# Side-chain substitutions in a minibinder against RidA

The surface this binder covers on RidA, a bacterial enamine deaminase, consists of a helix lying beside an exposed β-strand. Hydrophobic side chains fill the space between them, and charged residues line the rim. The binder, an 81-residue miniprotein, lays its first helix against the target helix and pairs its second strand with the target strand.

Target sequence: MSIKNINPAELYDGAPSGMSHAKIDTGLGLVFVSGQVDWSPDYEIKNTGIEAQTEGASRNLLKVLEAANSSAENILQLRVYVRGEVAEHIEKLVPIIVRHLGISRPALTGIGVASLATPDTLIEIEAVAKVY

Starting binder sequence: MSDDMTPEERAIAAQIRAGIGRARASLAELLRRNPAAADEGEPFPFTFPVRDPETGEEWPLTLEYPPLSLRRFAERLERAQ

Predicted structure:
């Protein structure tokens, strides 16, 4: 059995905090992607608006998948965590996310939460995908 | 911003808007039959299909309403009475 940690160099480093951007179970052929947020490598939010943060979180998700030898087409499930009321935002956010997914249409759950890692982090996207 | 959407993206957004409407109706019915559900600490998931207008494939989208959202919704229903 082989478990592999995925930490793309162009993203913030989670290792000092005891986390990886993703873990691969090669026996199952699955990658489990930690929730992606629109942060710079310095742990700072890059954009102030939720739509722009959705673009950034989606781009980071794709970078993690690529590093894991996976792709948008391999995604089985997405969980999208929105700070606040999910129904007030999800209508505009799903089209943005889908734009990054090409033809892939994973099971998608939108969830409203009271808070994320920082007050200005408005969205977080986690995924489970097959590995190539 | 919304003017940047393609016709396909707008069609997806419209289905999600309709699904939100159905979720709200389902929540209202749940709370009418069991007002205590807003206080039981259980999230409320509502799943509906979204159809890709280009390929015709359907995929599931789930909205998960945490307990605090249920309580807020219940309060709005009570005020509308």
């Amino acid at each position: 059995m082989s478990i592999k940690n995925i930490n793309p160099a162009e993203l913030y480093d989670g290792a000092p905090s005891g986390m990886s951007h993703a873990k691969i179970d090669t026996g199952l052929g699955l990658v489990f992607v930690s929730g992606q947020v629109d942060w710079s490598p310095d742990y700072e939010i890059k954009n102030t608006g939720i739509e722009a943060q959705t673009e950034g979180a989606s781009r980071n998700l794709l970078k993690v998948l690529e590093a894991a030898n996976s792709s948008a087409e391999n995604i089985l499930q997405l969980r999208v965590y929105v700070r606040g009321e999910v129904a007030e935002h999800i209508e505009k956010l799903v089209p943005i996310i889908v734009r990054h997914l090409g033809i892939s249409r994973p099971a998608l759950t939108g969830i409203g939460v009271a808070s994320l890692a920082t007050p200005d982090t408005l969205i977080e996207i986690e995924a489970v995908a097959k590995v190539y | 911003m919304s003017d940047d959407m393609t016709p396909e993206e707008r069609a997806i957004a419209a289905q999600i808007r309709a699904g939100i409407g159905r979720a709200r109706a389902s929540l209202a019915e749940l709370l009418r039959r069991n007002p205590a559900a807003a206080d039981e600490g259980e999230p409320f998931p509502f799943t509906f299909p979204v159809r890709d207008p280009e390929t015709g494939e359907e995929w599931p989208l789930t909205l998960e309403y945490p307990p605090l959202s249920l309580r807020r919704f219940a309060e709005r229903l009570e005020r509308a009475q």

All structures and binding effects described here are inferred by computation, not observed in experiments. Each step makes one or more substitutions in the parent sequence, meaning the best design so far, and is compared with it.

## Step 1: T62S

Q: What happens when T62, on the binder's second strand, becomes serine?

A: Predicted binding is reduced. T62 makes backbone hydrogen bonds with target L108 and G110 and rests against T109, while the serine variant cannot be placed reliably. Threonine's branched side chain suits β-strands, so losing its methyl group may cost both packing and strand stability.

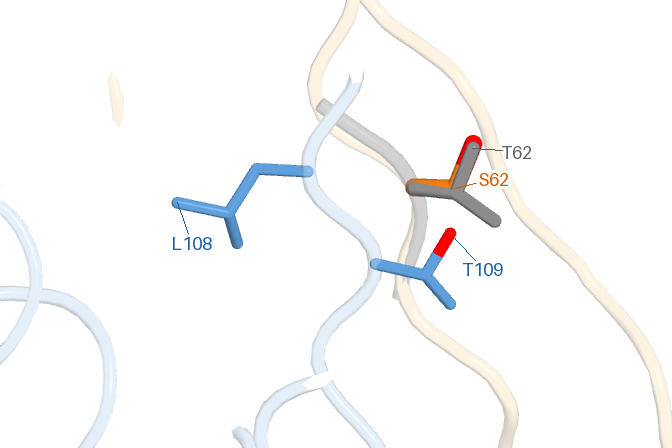
T62S beside target L108 and T109, with the old side chain in gray, the new one in orange and target residues in blue. Here and below, any dashes link polar atoms that lie close in one sampled model; the discussion ignores those that don't recur across predictions.

## Step 2: L63F

Q: How does phenylalanine fare at the next strand position, binder L63?

A: It is disfavored by the calculation. The leucine sits against target I90, and the variant has no dependable bound structure. A rigid aromatic ring may fit this space less easily.

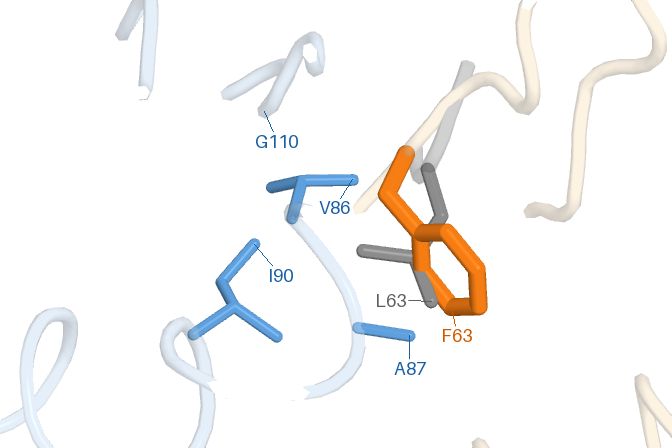
L63F with target V86, A87, I90 and G110.

## Step 3: I20Y

Q: What does tyrosine do in place of I20, on the binder's first helix?

A: Predicted binding is greatly reduced. I20 meets A87 near the start of the target helix. With tyrosine, the binder's placement becomes uncertain, possibly because the long ring and its hydroxyl crowd a close, nonpolar contact.

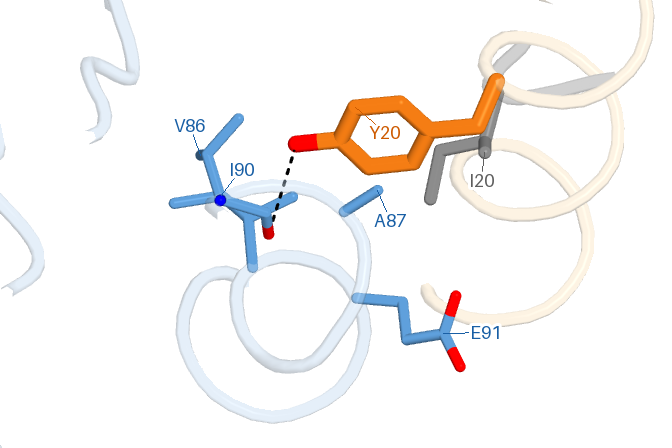
I20Y with target V86, A87, I90 and E91.

## Step 4: I12V

Q: Does shortening I12 to valine, on the same binder helix, make a difference?

A: Predicted binding is essentially unchanged, and the parent sequence keeps I12. Isoleucine only grazes target V94, P95 and V98, and valine still brushes V94 and P95. The missing carbon seems to contribute little.

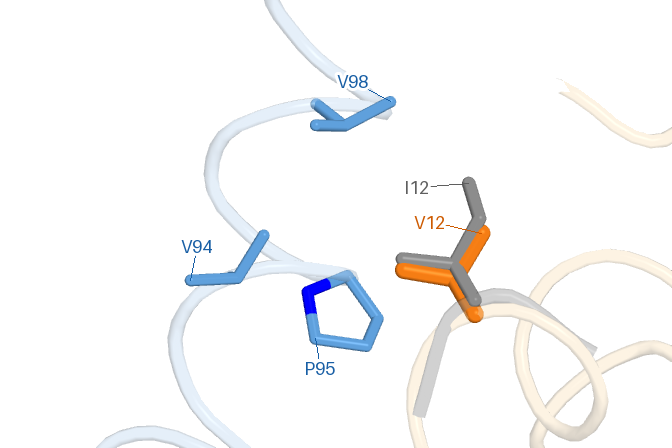
I12V near target V94, P95 and V98.

## Step 5: I16F

Q: One helical turn along, what if binder I16 becomes phenylalanine?

A: The calculation strongly disfavors it. I16 nestles against target I90, E91 and V94, in the middle of the contact between the helices. No trustworthy complex emerges for F16, which suggests that the ring is too bulky for this spot.

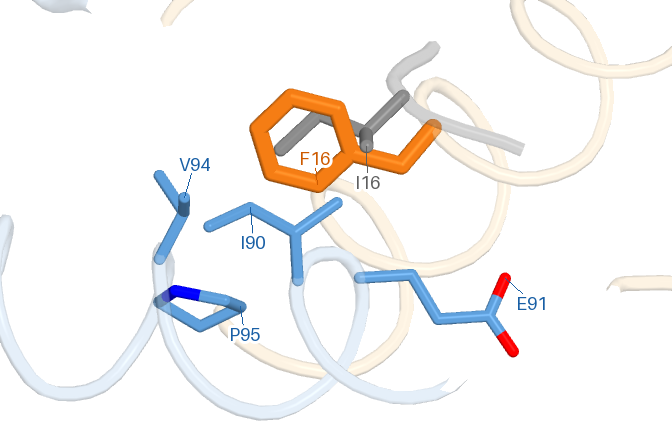
I16F with target I90, E91, V94 and P95.

## Step 6: M5F

Q: What is the effect of phenylalanine at M5, in the binder's N-terminal loop?

A: Predicted binding is improved, and M5F enters the parent sequence. Methionine only skims target P95, whereas the ring lies against K92, P95 and I96. Nearby, binder M1 gains contact with target E55, binder S2 with target K92, and binder I12 with target P95. A broad hydrophobic face probably helps anchor this end of the chain.

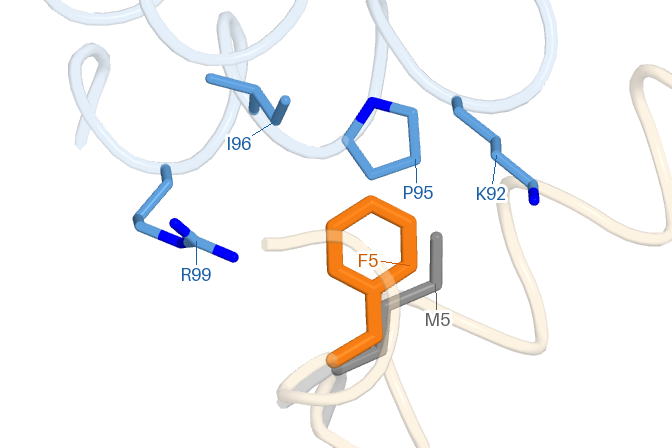
M5F with target K92, P95, I96 and R99.

## Step 7: A37S/R71K

Q: What follows from pairing A37S in the binder's second helix with R71K in its third?

A: The pair is strongly disfavored. Neither position has a lasting target contact before or after. Elsewhere, binder P60 loses its contact with target A107 and its backbone hydrogen bond to L108, and binder A13 leaves target E91. Binder E64, Y65 and R76 gain contacts with target R79, V86 and E85, respectively. The binder may have shifted, but the contacts do not reveal why, or which substitution is responsible.

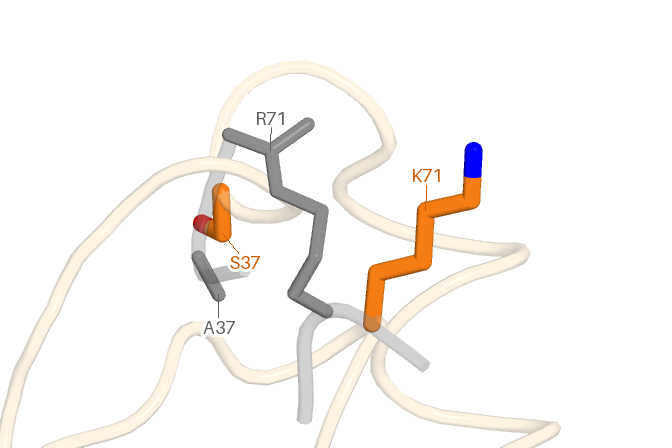
A37S/R71K with the old binder laid onto the new pose and no target residue close enough to draw.

## Step 8: I20M/T62M

Q: How do methionines perform at binder positions 20 and 62 together?

A: They reduce predicted binding. M20 still meets target A87, and M62 keeps the backbone bonds to target L108 and G110 and the contact with T109. Target E85 trades its polar partners, binder S69 and R72, for Y65 and R76. Flexible side chains may hold the interface less firmly than branched ones, though the contacts give no clear cause.

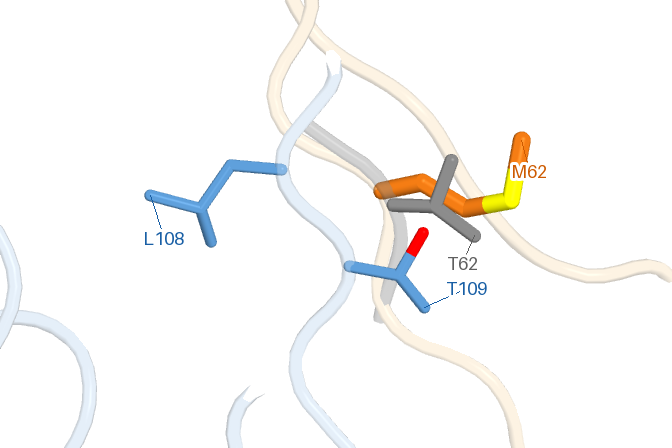
T62M beside target L108 and T109.

## Step 9: L63V

Q: What about valine at binder strand position 63?

A: The calculation shows no real preference, so L63 stays. Leucine's packing against target I90 gives way to light contact with V86, I90 and G110. Binder A13 loses target E91, while binder I20 now reaches target I90 and may make up for the shorter side chain.

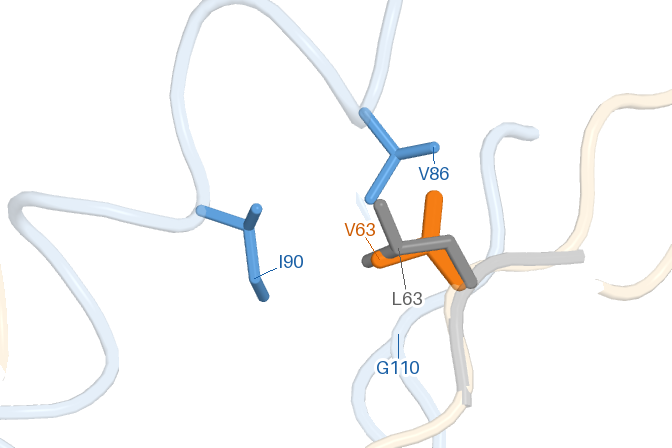
L63V with target V86, I90 and G110.

## Step 10: A13D

Q: How does the design respond to aspartate at A13, in the binder's first helix?

A: Predicted binding falls sharply. In the parent sequence, the small alanine lies against target E91. The variant yields no reliable complex, and a likely reason is that it puts one negative charge right beside another.

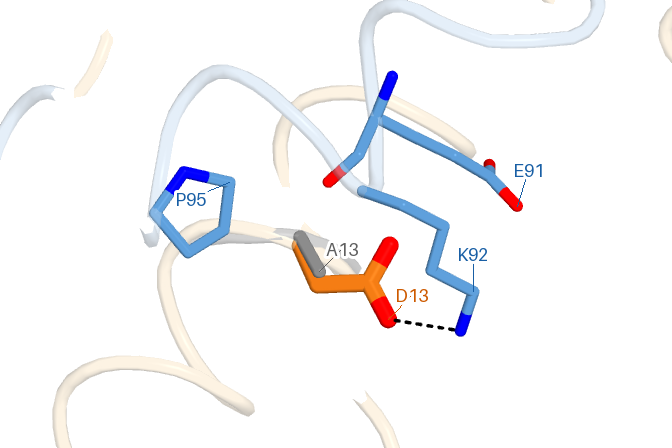
A13D near target E91, K92 and P95.

## Step 11: I16V/W59M

Q: What comes of combining I16V in the binder's first helix with W59M in its second strand?

A: The pair is favored by the calculation, and both are carried forward. V16 retains the contacts with target I90, E91 and V94. Where W59 leans only on target R105 in the parent sequence, M59 reaches V98, R105, P106 and L108. Binder I20 gains target I90, while binder A13 and L61 lose target E91 and V94, respectively. Methionine's ability to bend into the space between helix and strand is a plausible explanation, but neither substitution is tested alone.

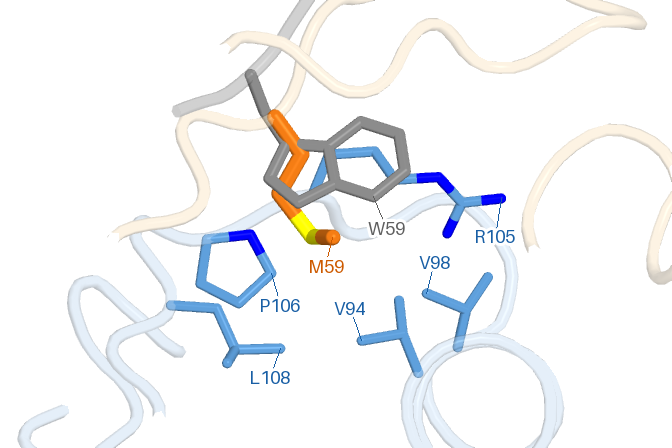
W59M with target V94, V98, R105, P106 and L108.

## Step 12: E64F

Q: What happens if E64, on the binder's pairing strand, becomes phenylalanine?

A: Predicted binding is reduced. The backbone hydrogen bond to target G110 remains and the ring adds packing against T109 and I111, so the contacts alone do not explain the result. Glutamate forms a salt bridge with target R79 in some other modelled variants, hinting that a negative charge suits this location.

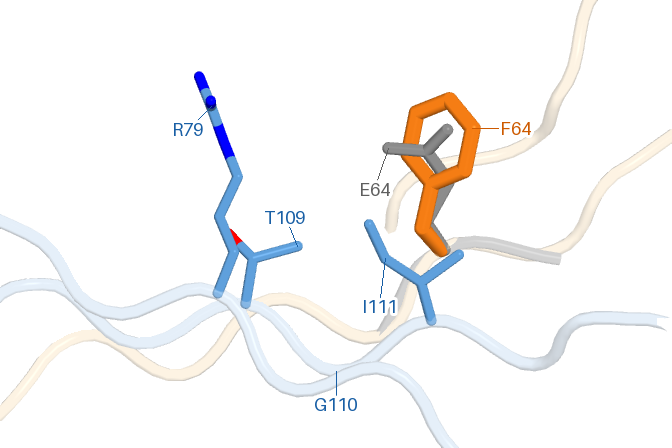
E64F with target R79, T109, G110 and I111.

## Step 13: L68W

Q: How does tryptophan compare with L68 in the binder's third helix?

A: It improves predicted binding and joins the parent sequence. Leucine makes no persistent target contact, but tryptophan spreads across target G84, E85, G112 and V113. Glycines leave the backbone exposed, which probably offers a good seat for a flat ring. Binder R72 also settles against target E85, while binder M1 loses target E51 and E55.

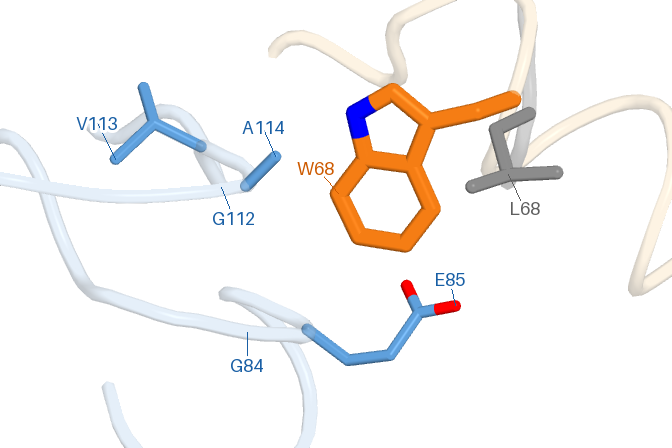
L68W with target G84, E85, G112, V113 and A114.

## Step 14: E78R

Q: Does reversing the charge at E78, farther along that binder helix, matter?

A: Predicted binding stays about the same, and E78 is retained. Neither glutamate nor arginine engages the target in a sustained way, as expected of a position outside the interface.

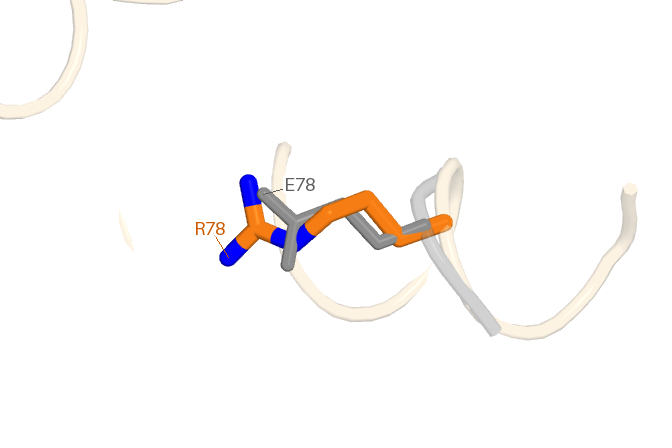
E78R, with no target residue near enough to be shown.

## Step 15: M59Y

Q: What does tyrosine do at binder strand position 59?

A: This substitution is disfavored. Tyrosine keeps target R105 but gives up methionine's contacts with V98, P106 and L108. Binder M1 regains target E51 and E55, and binder L61 regains target V94, without making up the difference. Tyrosine resembles the earlier tryptophan, suggesting that rigid rings cannot follow methionine into this recess.

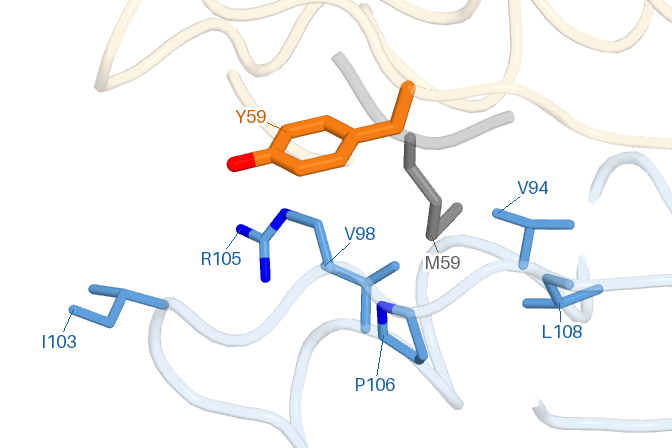
M59Y with target V94, V98, I103, R105, P106 and L108.

## Step 16: L63F

Q: How does L63F behave in the current parent sequence?

A: Once again, predicted binding is reduced. This time the complex can be modelled: F63 touches target I90 as leucine does, but binder Y65 loses target A87. The larger side chain may nudge the adjoining stretch of strand out of place.

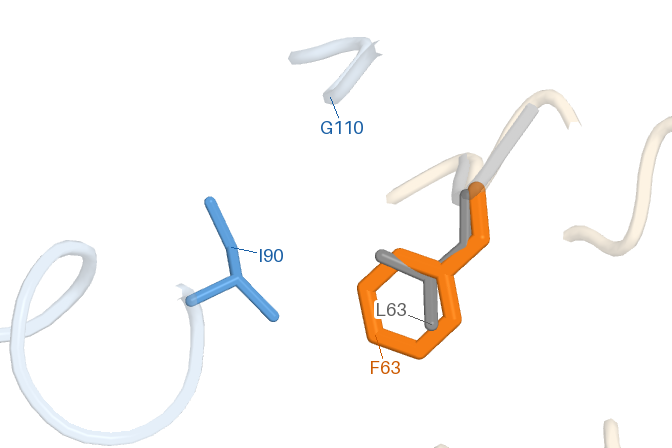
L63F beside target I90 and G110.

## Step 17: L63W/S69K

Q: What results from tryptophan at binder position 63 together with lysine at S69, in the third helix?

A: The calculation heavily disfavors the combination. W63 contacts target V86 instead of I90, and K69 replaces serine's hydrogen bond to target E85 with packing and a salt bridge. Binder I20 loses target A87 and I90, and binder E64 loses its backbone bond to target G110, although binder M1 and L61 gain contacts. Given the phenylalanine results, tryptophan may be wedging the interface apart, but lysine's share is unknown.

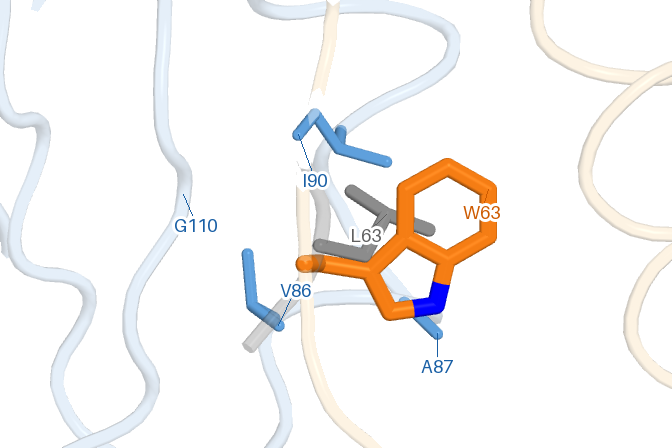
L63W with target V86, A87, I90 and G110.

## Step 18: R17Q

Q: What if R17, in the binder's first helix, becomes a neutral glutamine?

A: Predicted binding is roughly unchanged, and the parent sequence keeps R17. Glutamine still lies against target E91 but cannot form arginine's salt bridge. Surface salt bridges compete with water, which may be why this one counts for little.

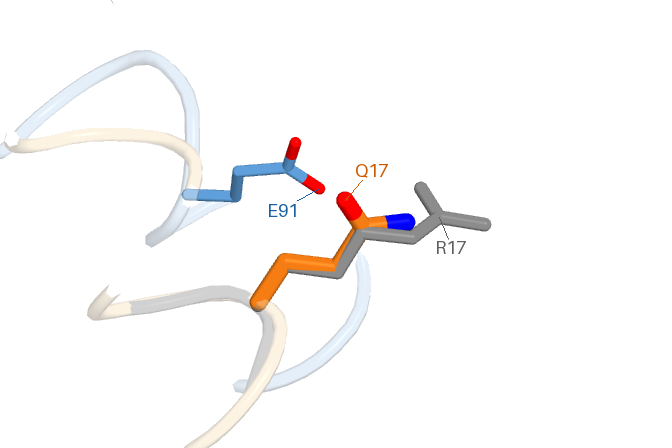
R17Q beside target E91.

## Step 19: W68R/R72H

Q: How does the binder fare with both W68R and R72H in its third helix?

A: The pair lowers predicted binding. Tryptophan's coverage of target G84, E85, G112 and V113 shrinks to a glancing contact between R68 and E85. H72 keeps neither the packing nor the salt bridge that R72 makes with target E85. Either loss, or both, could account for the result.

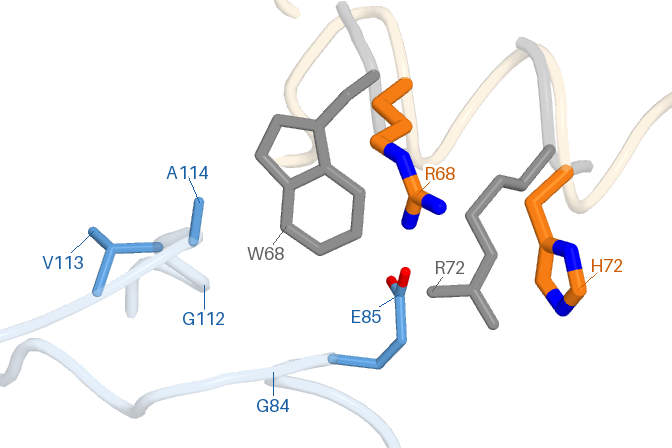
W68R/R72H with target G84, E85, G112, V113 and A114.

## The final design: M5F/I16V/W59M/L68W

The best design in the series is the parent sequence from step 13. Its predicted binding is greatly improved over the starting design, and its interface is modelled with confidence.

Final binder sequence: MSDDFTPEERAIAAQVRAGIGRARASLAELLRRNPAAADEGEPFPFTFPVRDPETGEEMPLTLEYPPWSLRRFAERLERAQ

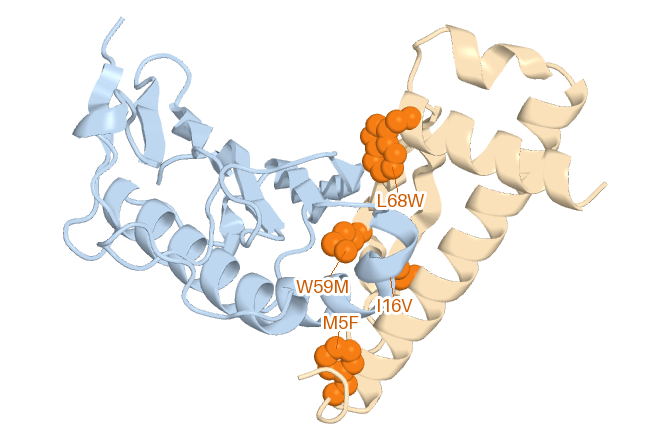
The whole final complex, with the target in pale blue, the binder in pale orange and the side chains of M5F/I16V/W59M/L68W as orange spheres.

## What RidA wants from a binder

The predictions favor a strand that pairs with the backbone of target L108 and G110, here through binder P60, T62 and E64. Threonine is preferred to serine at 62, and glutamate to phenylalanine at 64, near target R79. Alongside, binder positions 16, 20 and 63 cover target A87, I90 and V94 with modest aliphatic side chains: valine or isoleucine at 16, isoleucine at 20, and leucine or valine at 63. At binder position 59, flexible methionine reaches target V98, P106 and L108 and is preferred to tyrosine.

Aromatic rings are favored at the ends of the interface, with binder F5 against target K92, P95 and I96, and binder W68 over target G84, E85, G112 and V113. The modelled rim also pairs binder E9 with target R99, binder D52 with target R105, and binder S69 and R72 with target E85, though no step isolates their worth. The salt bridge from binder R17 appears dispensable.

The predictions argue against aromatic bulk at binder positions 16, 20 and 63, and against an acidic residue at 13, facing target E91. Overall, they favor compact side chains in the close-fitting center and large rings on the open surfaces at either end.